The starting design was a 63-residue minibinder that laid two helices against 5-formyltetrahydrofolate cyclo-ligase from Aquirufa. Every structure and outcome here is a computed prediction, untested by experiment.

Target sequence: MKKSEIRNKHLALRKTWTKEEWNLRNSLMQDNLYTYLSNLPKGALVLSFQSILGKKEVDTKTIHDTLLLPPFEFKLAFPRVEGEGKMSAYLVHEKTSWITSNWGIQEPDPDTSEKIEPAEIHVVLVPLIGFDLQGHRVGFGKGFYDRFLSKCQPACLKIGLSLESPVKHIDDLHAFDIPLDVIISSEGLYTFH

Starting binder: MKFTEEDLEELEKEIEELKKKIKERFKKDPDYNNPEGKKKFIRQLQILIYLIIKKFIREVAKR

Structure prediction before any mutation:
Amino acid sequence: MKKSEIRNKHLALRKTWTKEEWNLRNSLMQDNLYTYLSNLPKGALVLSFQSILGKKEVDTKTIHDTLLLPPFEFKLAFPRVEGEGKMSAYLVHEKTSWITSNWGIQEPDPDTSEKIEPAEIHVVLVPLIGFDLQGHRVGFGKGFYDRFLSKCQPACLKIGLSLESPVKHIDDLHAFDIPLDVIISSEGLYTFH
Amino acid sequence: MKFTEEDLEELEKEIEELKKKIKERFKKDPDYNNPEGKKKFIRQLQILIYLIIKKFIREVAKR
Repeated sequence: MKKSEIRNKHLALRKTWTKEEWNLRNSLMQDNLYTYLSNLPKGALVLSFQSILGKKEVDTKTIHDTLLLPPFEFKLAFPRVEGEGKMSAYLVHEKTSWITSNWGIQEPDPDTSEKIEPAEIHVVLVPLIGFDLQGHRVGFGKGFYDRFLSKCQPACLKIGLSLESPVKHIDDLHAFDIPLDVIISSEGLYTFH
Repeated sequence: MKFTEEDLEELEKEIEELKKKIKERFKKDPDYNNPEGKKKFIRQLQILIYLIIKKFIREVAKR
């Protein structure tokens, strides 16, 4: 399938979910994520993302609340798009203020958070609309994550979160599309390489 | 498998810290104050306690 076809299919599918189905899909994915991350040292630095809950997206708020608790006690960073499409990561804490972007996404206020280098990050949680059986994803089409991930250390875990089933193959991949290491879905784990 | 009183004290400390942080969040977060939010919260607590115990057993077994 082409990326545009996958986007249209999955956006339409999300509209059919009841709140109860959406909650179940998130709970299953979250349990799989926590089990997977339980092998990491306490205090790992995770770049996550904020989602728009009213659009049946992944519930990242519950994930963030959980990862701050024992046994994880992770450090959380969030992206901010700066200037000419540059994506930067900012470490947050309780006093961090949030700014709503033009697309309705919450970003950390740089005045109340700490900019960090991609090389410091142990895990990147990558937003996606779909994924295939080879570890490639359909994202938002601007390449921010591919450029950011290219600057991360090789040992950095690239994790996709999904409430949908995979497609067999994404037909229109670009040369610079970076595959993920694992995709954690409501149905289970998909590991690559 | 052998564990010491010090190991048990560390386990108890981590569980107590979890309980403390959970109480703080429960008081502050309206998402957890309705029946559906409480179900999510209980499930979250169950898996976190399981993972704390699993990590404890794994660390003791490495000795």

The binder's second helix supplied a nonpolar face: Ile47, Leu48, Leu51 and Ile52 covered a target patch made of Tyr34, Ser38, Thr66 and the loop from Leu69 to Phe72. On the same helix, Arg43, Gln44 and Arg58 formed hydrogen bonds, and Lys40 paired with target Asp59.

From the first helix, Leu18 and Lys21 leaned on the target loop and Arg25 on target Asp65. Salt bridges joined binder Glu14, Lys21 and loop residue Asp29 to target Lys42, Glu73 and Lys61, respectively. This design was the first baseline, the best design so far, on which each round's substitutions were made.

Given E14D+D29Y, the round 1 variant was expected to bind far more weakly than the baseline. It had no reliable placement on the target. Aspartate shortened the side chain that had reached target Lys42, while tyrosine removed the charge that had paired with target Lys61. Both original residues also sat near negative target charges, but their salt bridges may have outweighed that repulsion.

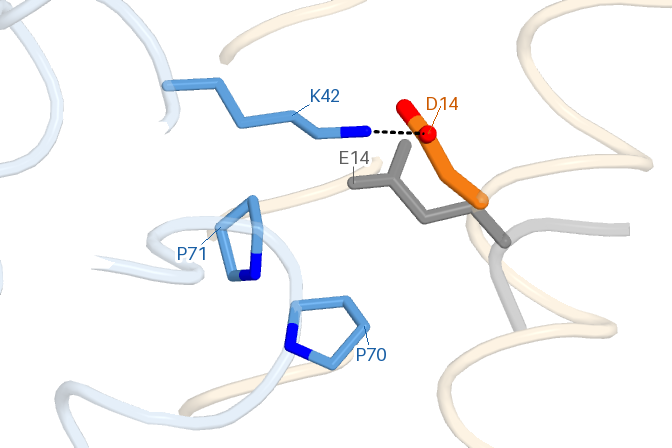
E14D beside target Lys42, Pro70 and Pro71, with the old side chain gray, the new one orange and target residues blue. Dashes in these pictures mark polar contacts in a single prediction; the text follows the consensus of the predictions, so the two can differ.

Round 2 evaluated L18G, and the result was a far tighter predicted binder. Leucine in the first helix had rested against target Leu69 and Pro70, whereas glycine only grazed Pro70, and the binder shifted. Its Arg25 moved from target Asp65 to Leu69, its Gln44 also reached Leu69, and its Ile47 gained target Thr66. Binder Lys21 left Leu69, and binder Lys40 lost its salt bridge.

Glycine usually destabilizes a helix, but here removing bulk may have let the whole binder settle into a better position. The L18G design became the baseline.

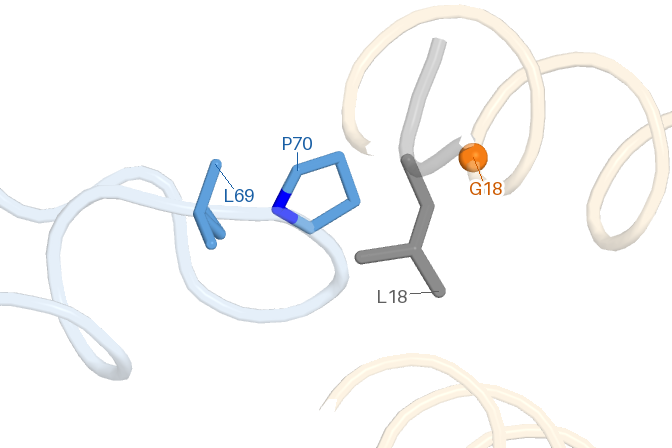
L18G with target Leu69 and Pro70.

With Y50I in round 3, predicted binding went down sharply. Binder Tyr50, in the second helix, had only brushed target Thr35, yet the isoleucine variant could not be placed with confidence. So faint a contact does not explain so large a loss.

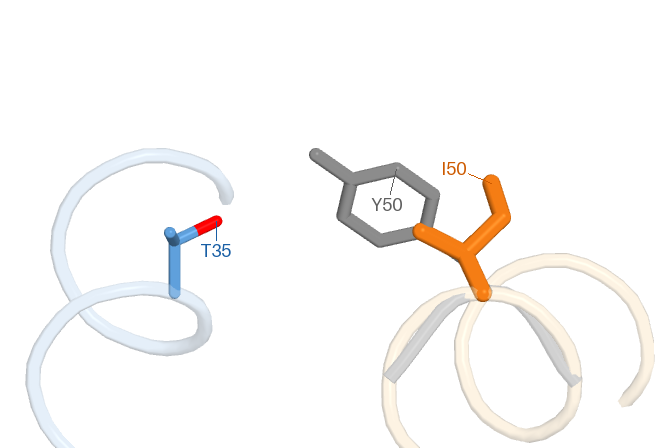
Y50I near target Thr35, with the variant laid onto the earlier design's pose.

Carrying I42G+R43K, the round 4 variant was expected to fall short of the baseline. Both sites lay in the second helix. Binder Arg43 by now formed a salt bridge with target Asp31, which lysine kept, and position 42 had no lasting target contact either way. Binder Gln44 gained hydrogen bonds to the backbone of target Thr66 and Pro70, while binder Ile22 lost its packing against target Leu69. Glycine may have weakened the helix, though this pair could not separate the two effects.

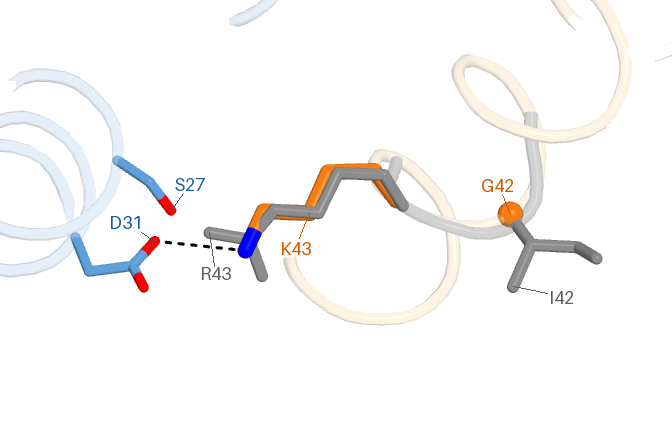
I42G+R43K with target Ser27 and Asp31.

Round 5 tested E9K+E24K, and the resulting binder was modelled as about as tight as the baseline. Neither first-helix position engaged the target consistently before or after, which probably explains why reversing both charges mattered so little. The substitutions were not kept.

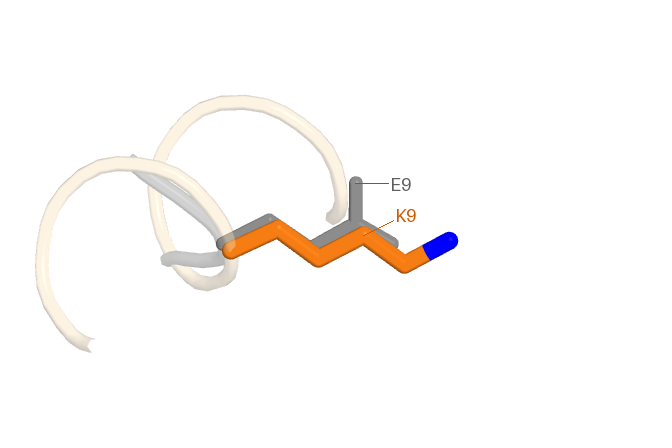
E9K, with no target residue close enough to be drawn.

For K21S in round 6, computed binding dropped steeply. In the baseline, binder Lys21 lay against target Pro70 and formed a salt bridge with target Glu73. Lysine suits such a spot because it carries a positive tip on a long hydrocarbon stem. Serine has neither, a plausible reason why the variant found no dependable pose.

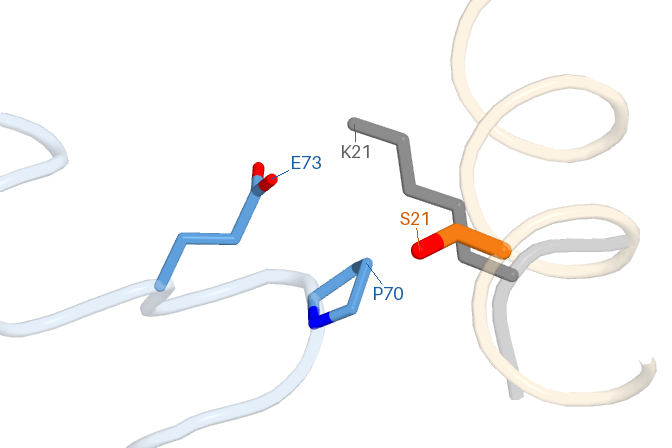
K21S with target Pro70 and Glu73.

Given F26V+R58Y, the round 7 design was predicted to trail the baseline by a wide margin. Binder Phe26, in the first helix, had lightly touched target Leu69, and binder Arg58, in the second, had hydrogen-bonded to target Asn39. The variant's placement was uncertain. Tyrosine lacks arginine's flexible reach, and valine is smaller than phenylalanine and a poor helix former, so either could have been responsible.

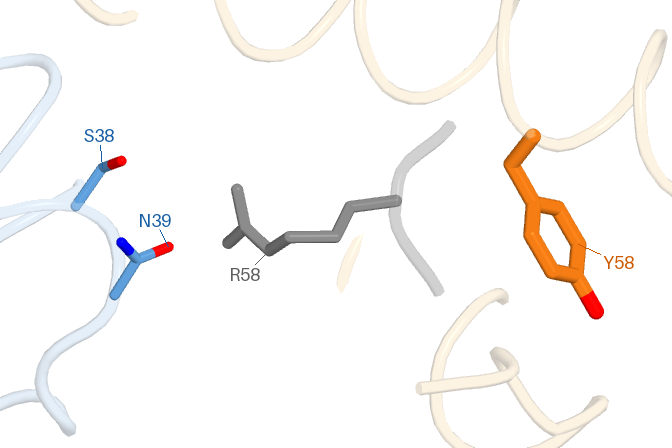
R58Y near target Ser38 and Asn39, with the variant laid onto the earlier design's pose.

The substitution in round 8 was I47L, and it gave a much looser predicted binder. Isoleucine had spanned target Tyr34 and Thr66 from the second helix, but leucine met only Tyr34. Binder Ile22 also came away from target Leu69. Leucine and isoleucine have the same atoms and branch at different places, which suggests that shape mattered here beyond simple greasiness.

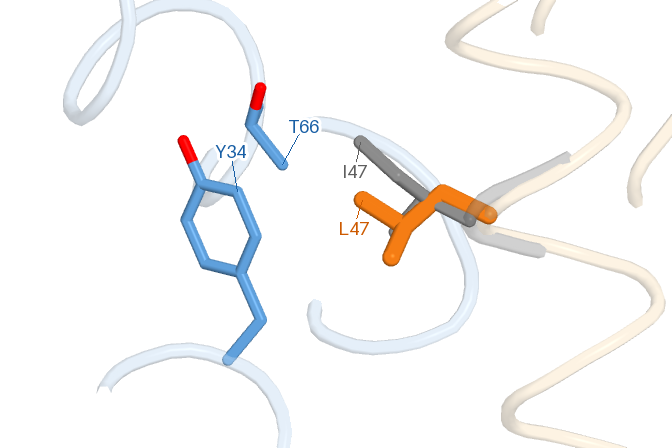
I47L with target Tyr34 and Thr66.

With R43K+I53T in round 9, predicted binding stayed about level, and the baseline stood. Lysine again preserved the salt bridge to target Asp31, and second-helix position 53 had no stable target contact as either residue. Either positive side chain apparently served at binder position 43, which casts suspicion on I42G for the loss in round 4.

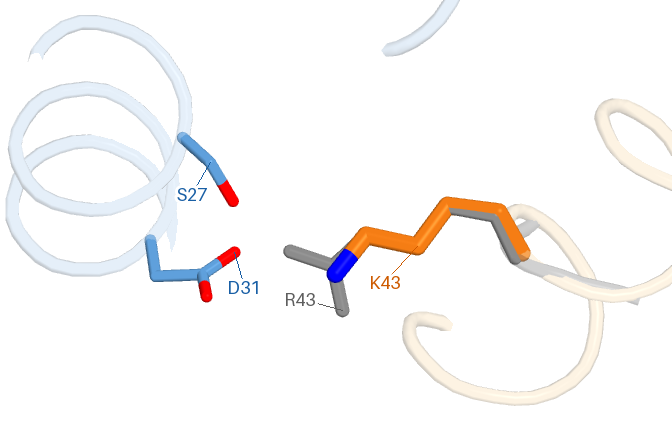
R43K with target Ser27 and Asp31.

Carrying I47L+L51V, the round 10 variant was expected to roughly equal the baseline. Binder Leu47 again met only target Tyr34, and the smaller Val51 kept target Ser38 and Pro71 while giving up Tyr34 and Phe72. Elsewhere, binder Ile22 moved from target Leu69 to Pro70, binder Phe26 settled against Leu69, and binder Gln44 switched its hydrogen bond to the backbone of target Thr66.

Since I47L alone had been so costly, L51V seems to have compensated, perhaps by making room one helical turn away. The pair offered no gain and was not carried forward.

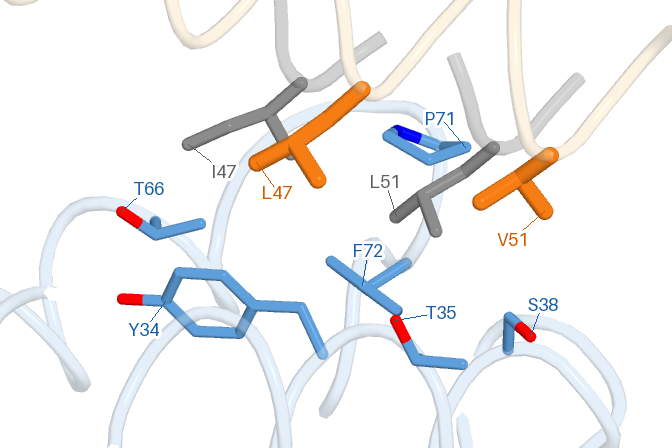
I47L+L51V with target Tyr34, Thr35, Ser38, Thr66, Pro71 and Phe72.

Round 11 examined K2N, and the modelled affinity was about that of the baseline. This position, in the loop at the binder's N-terminus, had no regular contact with the target in either form. Binder Leu51 lost touch with target Tyr34 at no evident cost, and the baseline stayed as it was.

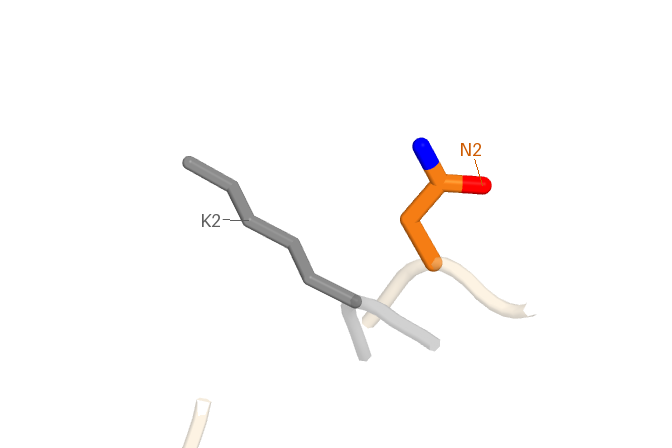
K2N, with no target residue near enough to show.

With K21N in round 12, predicted binding fell a long way. As with serine, no trustworthy pose emerged. Asparagine can form hydrogen bonds, but it is short and neutral, so it probably could not replace lysine against target Pro70 and Glu73.

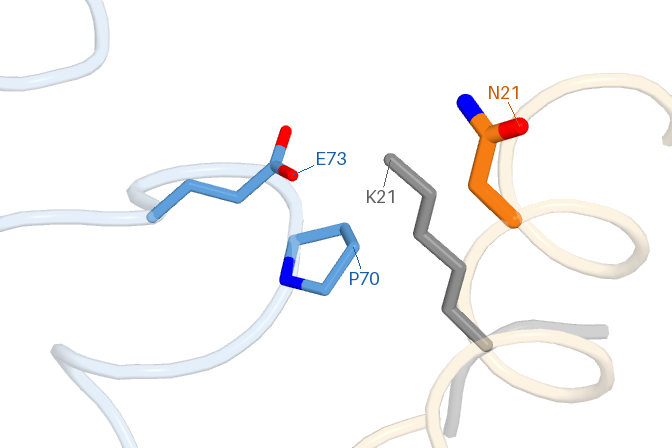
K21N with target Pro70 and Glu73.

Given K21R, the round 13 variant was expected to bind far less well than the baseline. Arginine retained both the packing against target Pro70 and the salt bridge with target Glu73, so the contacts do not account for the loss. Its broad, flat tip may have fitted less comfortably, and positive charge alone was apparently not enough.

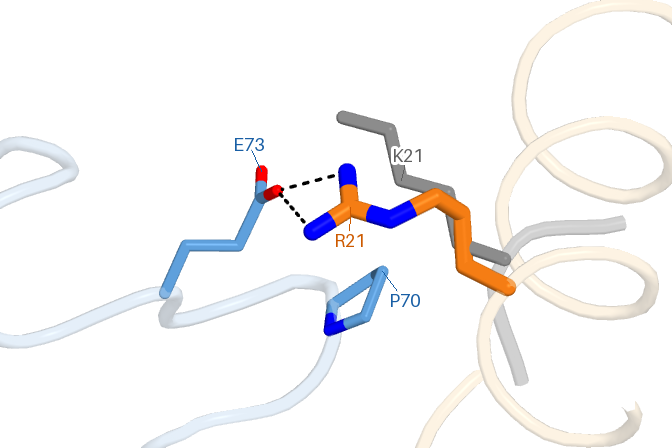
K21R with target Pro70 and Glu73.

Round 14 turned to I49V, giving a binder predicted to hold about as tightly as the baseline. The substitution trimmed a carbon from a second-helix residue that had no persistent target contact before or after. The baseline was unchanged.

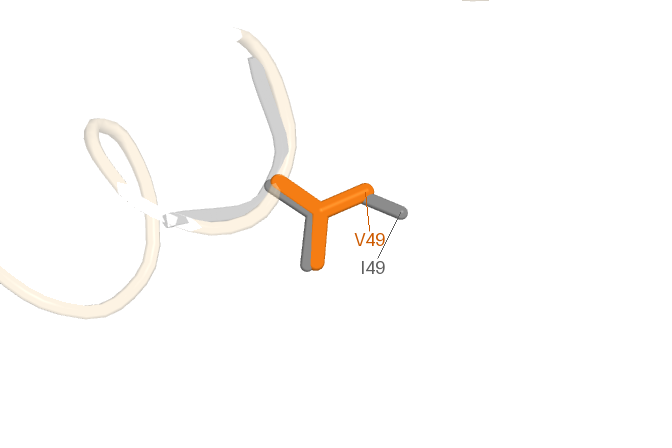
I49V, with no target residue close enough to be drawn.

For R43E+R58E in round 15, computed binding went far down. The binder's arginines had formed a salt bridge with target Asp31 and a hydrogen bond with target Asn39, and the variant had no convincing placement. Glutamate would be expected to repel Asp31 and cannot donate hydrogen bonds as arginine does, though neither substitution was tested alone.

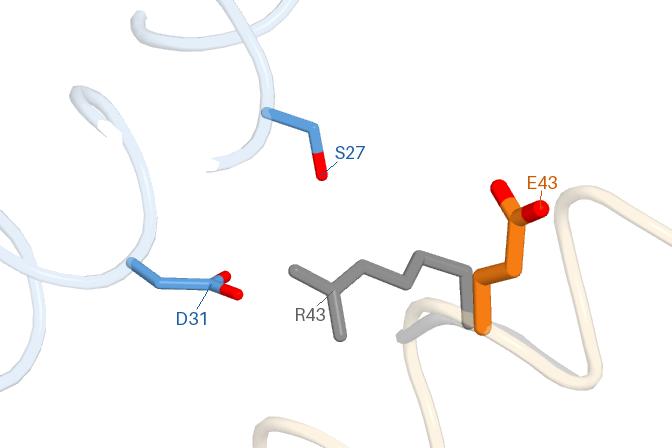
R43E near target Ser27 and Asp31, with the variant laid onto the earlier design's pose.

Carrying R25N, the round 16 design was predicted to fall well short of the baseline. Asparagine still rested against target Leu69 from the first helix, as arginine had, so the contacts leave this large drop unexplained. Asparagine's shorter stem or weaker preference for helices might have contributed.

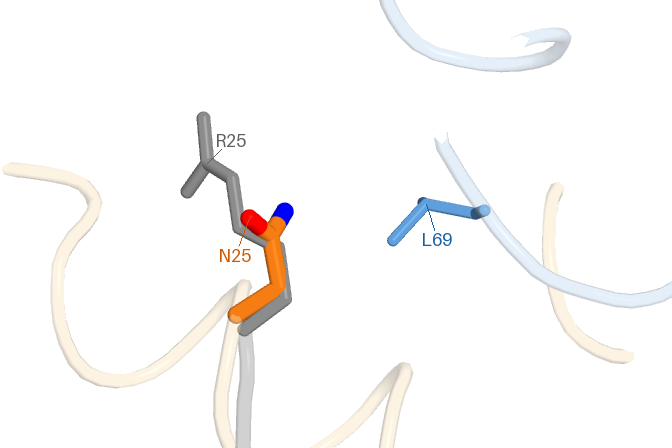
R25N with target Leu69.

Round 17 evaluated I49V+I52T, and the result was a tighter predicted binder than the baseline. In the second helix, position 49 still had no steady partner on the target, and Thr52 only skimmed target Pro71, as isoleucine had.

Because I49V alone had been neutral, the gain points to I52T, by itself or together with the valine. Threonine keeps isoleucine's branching near the backbone in a smaller, more polar form, but the contacts do not reveal why that helped. Both substitutions joined L18G in the new baseline.

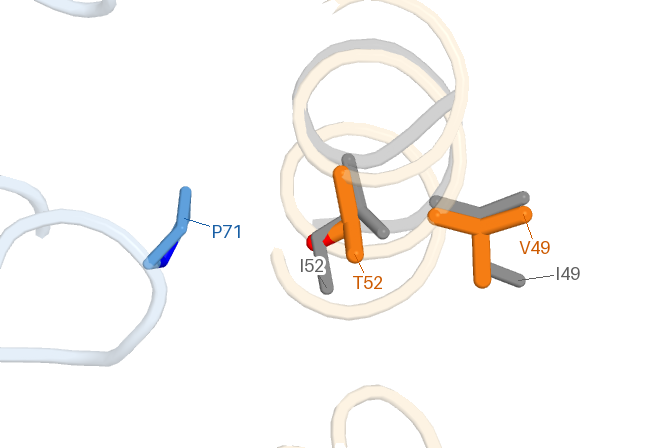
I49V+I52T with target Pro71.

With K21E+L48Y in round 18, predicted binding declined heavily. Binder Glu21 still lay against target Pro70, but it put a negative charge beside target Glu73, where lysine had made a salt bridge. In the second helix, Tyr48 covered target Pro70 and Pro71 as leucine had, while binder Ile22 lost target Leu69. Repulsion is a likely contributor given the earlier sensitivity of position 21, but the bulkier tyrosine cannot be ruled out.

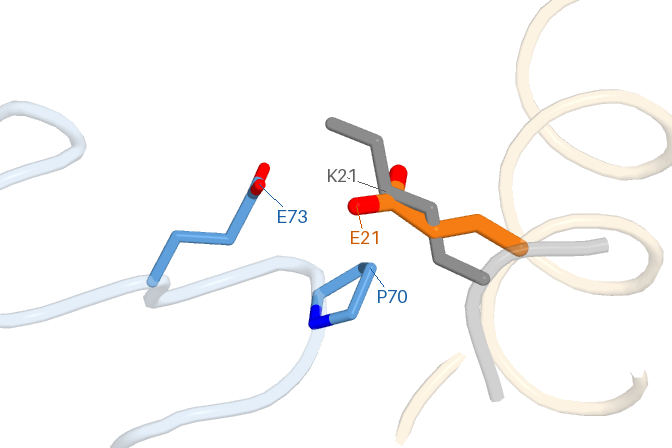
K21E with target Pro70 and Glu73.

The best design overall came from round 17 and carried L18G+I49V+I52T. It was predicted to bind far better than the starting design, with a confidently modelled interface.

Final binder: MKFTEEDLEELEKEIEEGKKKIKERFKKDPDYNNPEGKKKFIRQLQILVYLTIKKFIREVAKR

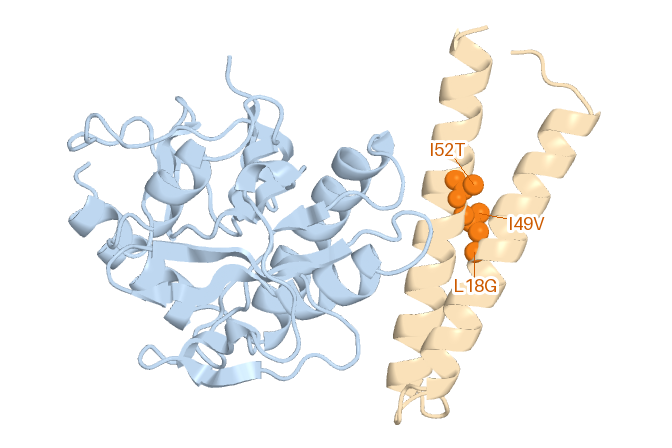
The whole final complex, with the target pale blue, the binder pale orange and the side chains that differ from the start as orange spheres.

For this target, the predictions favored a closely fitted nonpolar face on the binder's second helix: Ile47 against target Tyr34 and Thr66, Leu48 against target Pro70 and Pro71, and Leu51 among target Tyr34, Ser38, Pro71 and Phe72. Around it, they favored a positive residue at binder position 43 for target Asp31, and the best design kept hydrogen bonds from binder Gln44 and Arg58 to target Thr66 and Asn39.

On the first helix, they favored lysine specifically at position 21, facing target Pro70 and Glu73, with binder Ile22 and Arg25 covering target Leu69. Less bulk was preferred near the target's prolines, with glycine at binder position 18 and, alongside Val49, threonine at 52.

The predictions argued against replacing binder Lys21, shortening Arg25 to asparagine, exchanging Tyr50 for isoleucine, or making positions 43 and 58 both acidic. Even conservative substitutions at the interface called for care, since leucine at binder position 47 was tolerated only with valine at 51.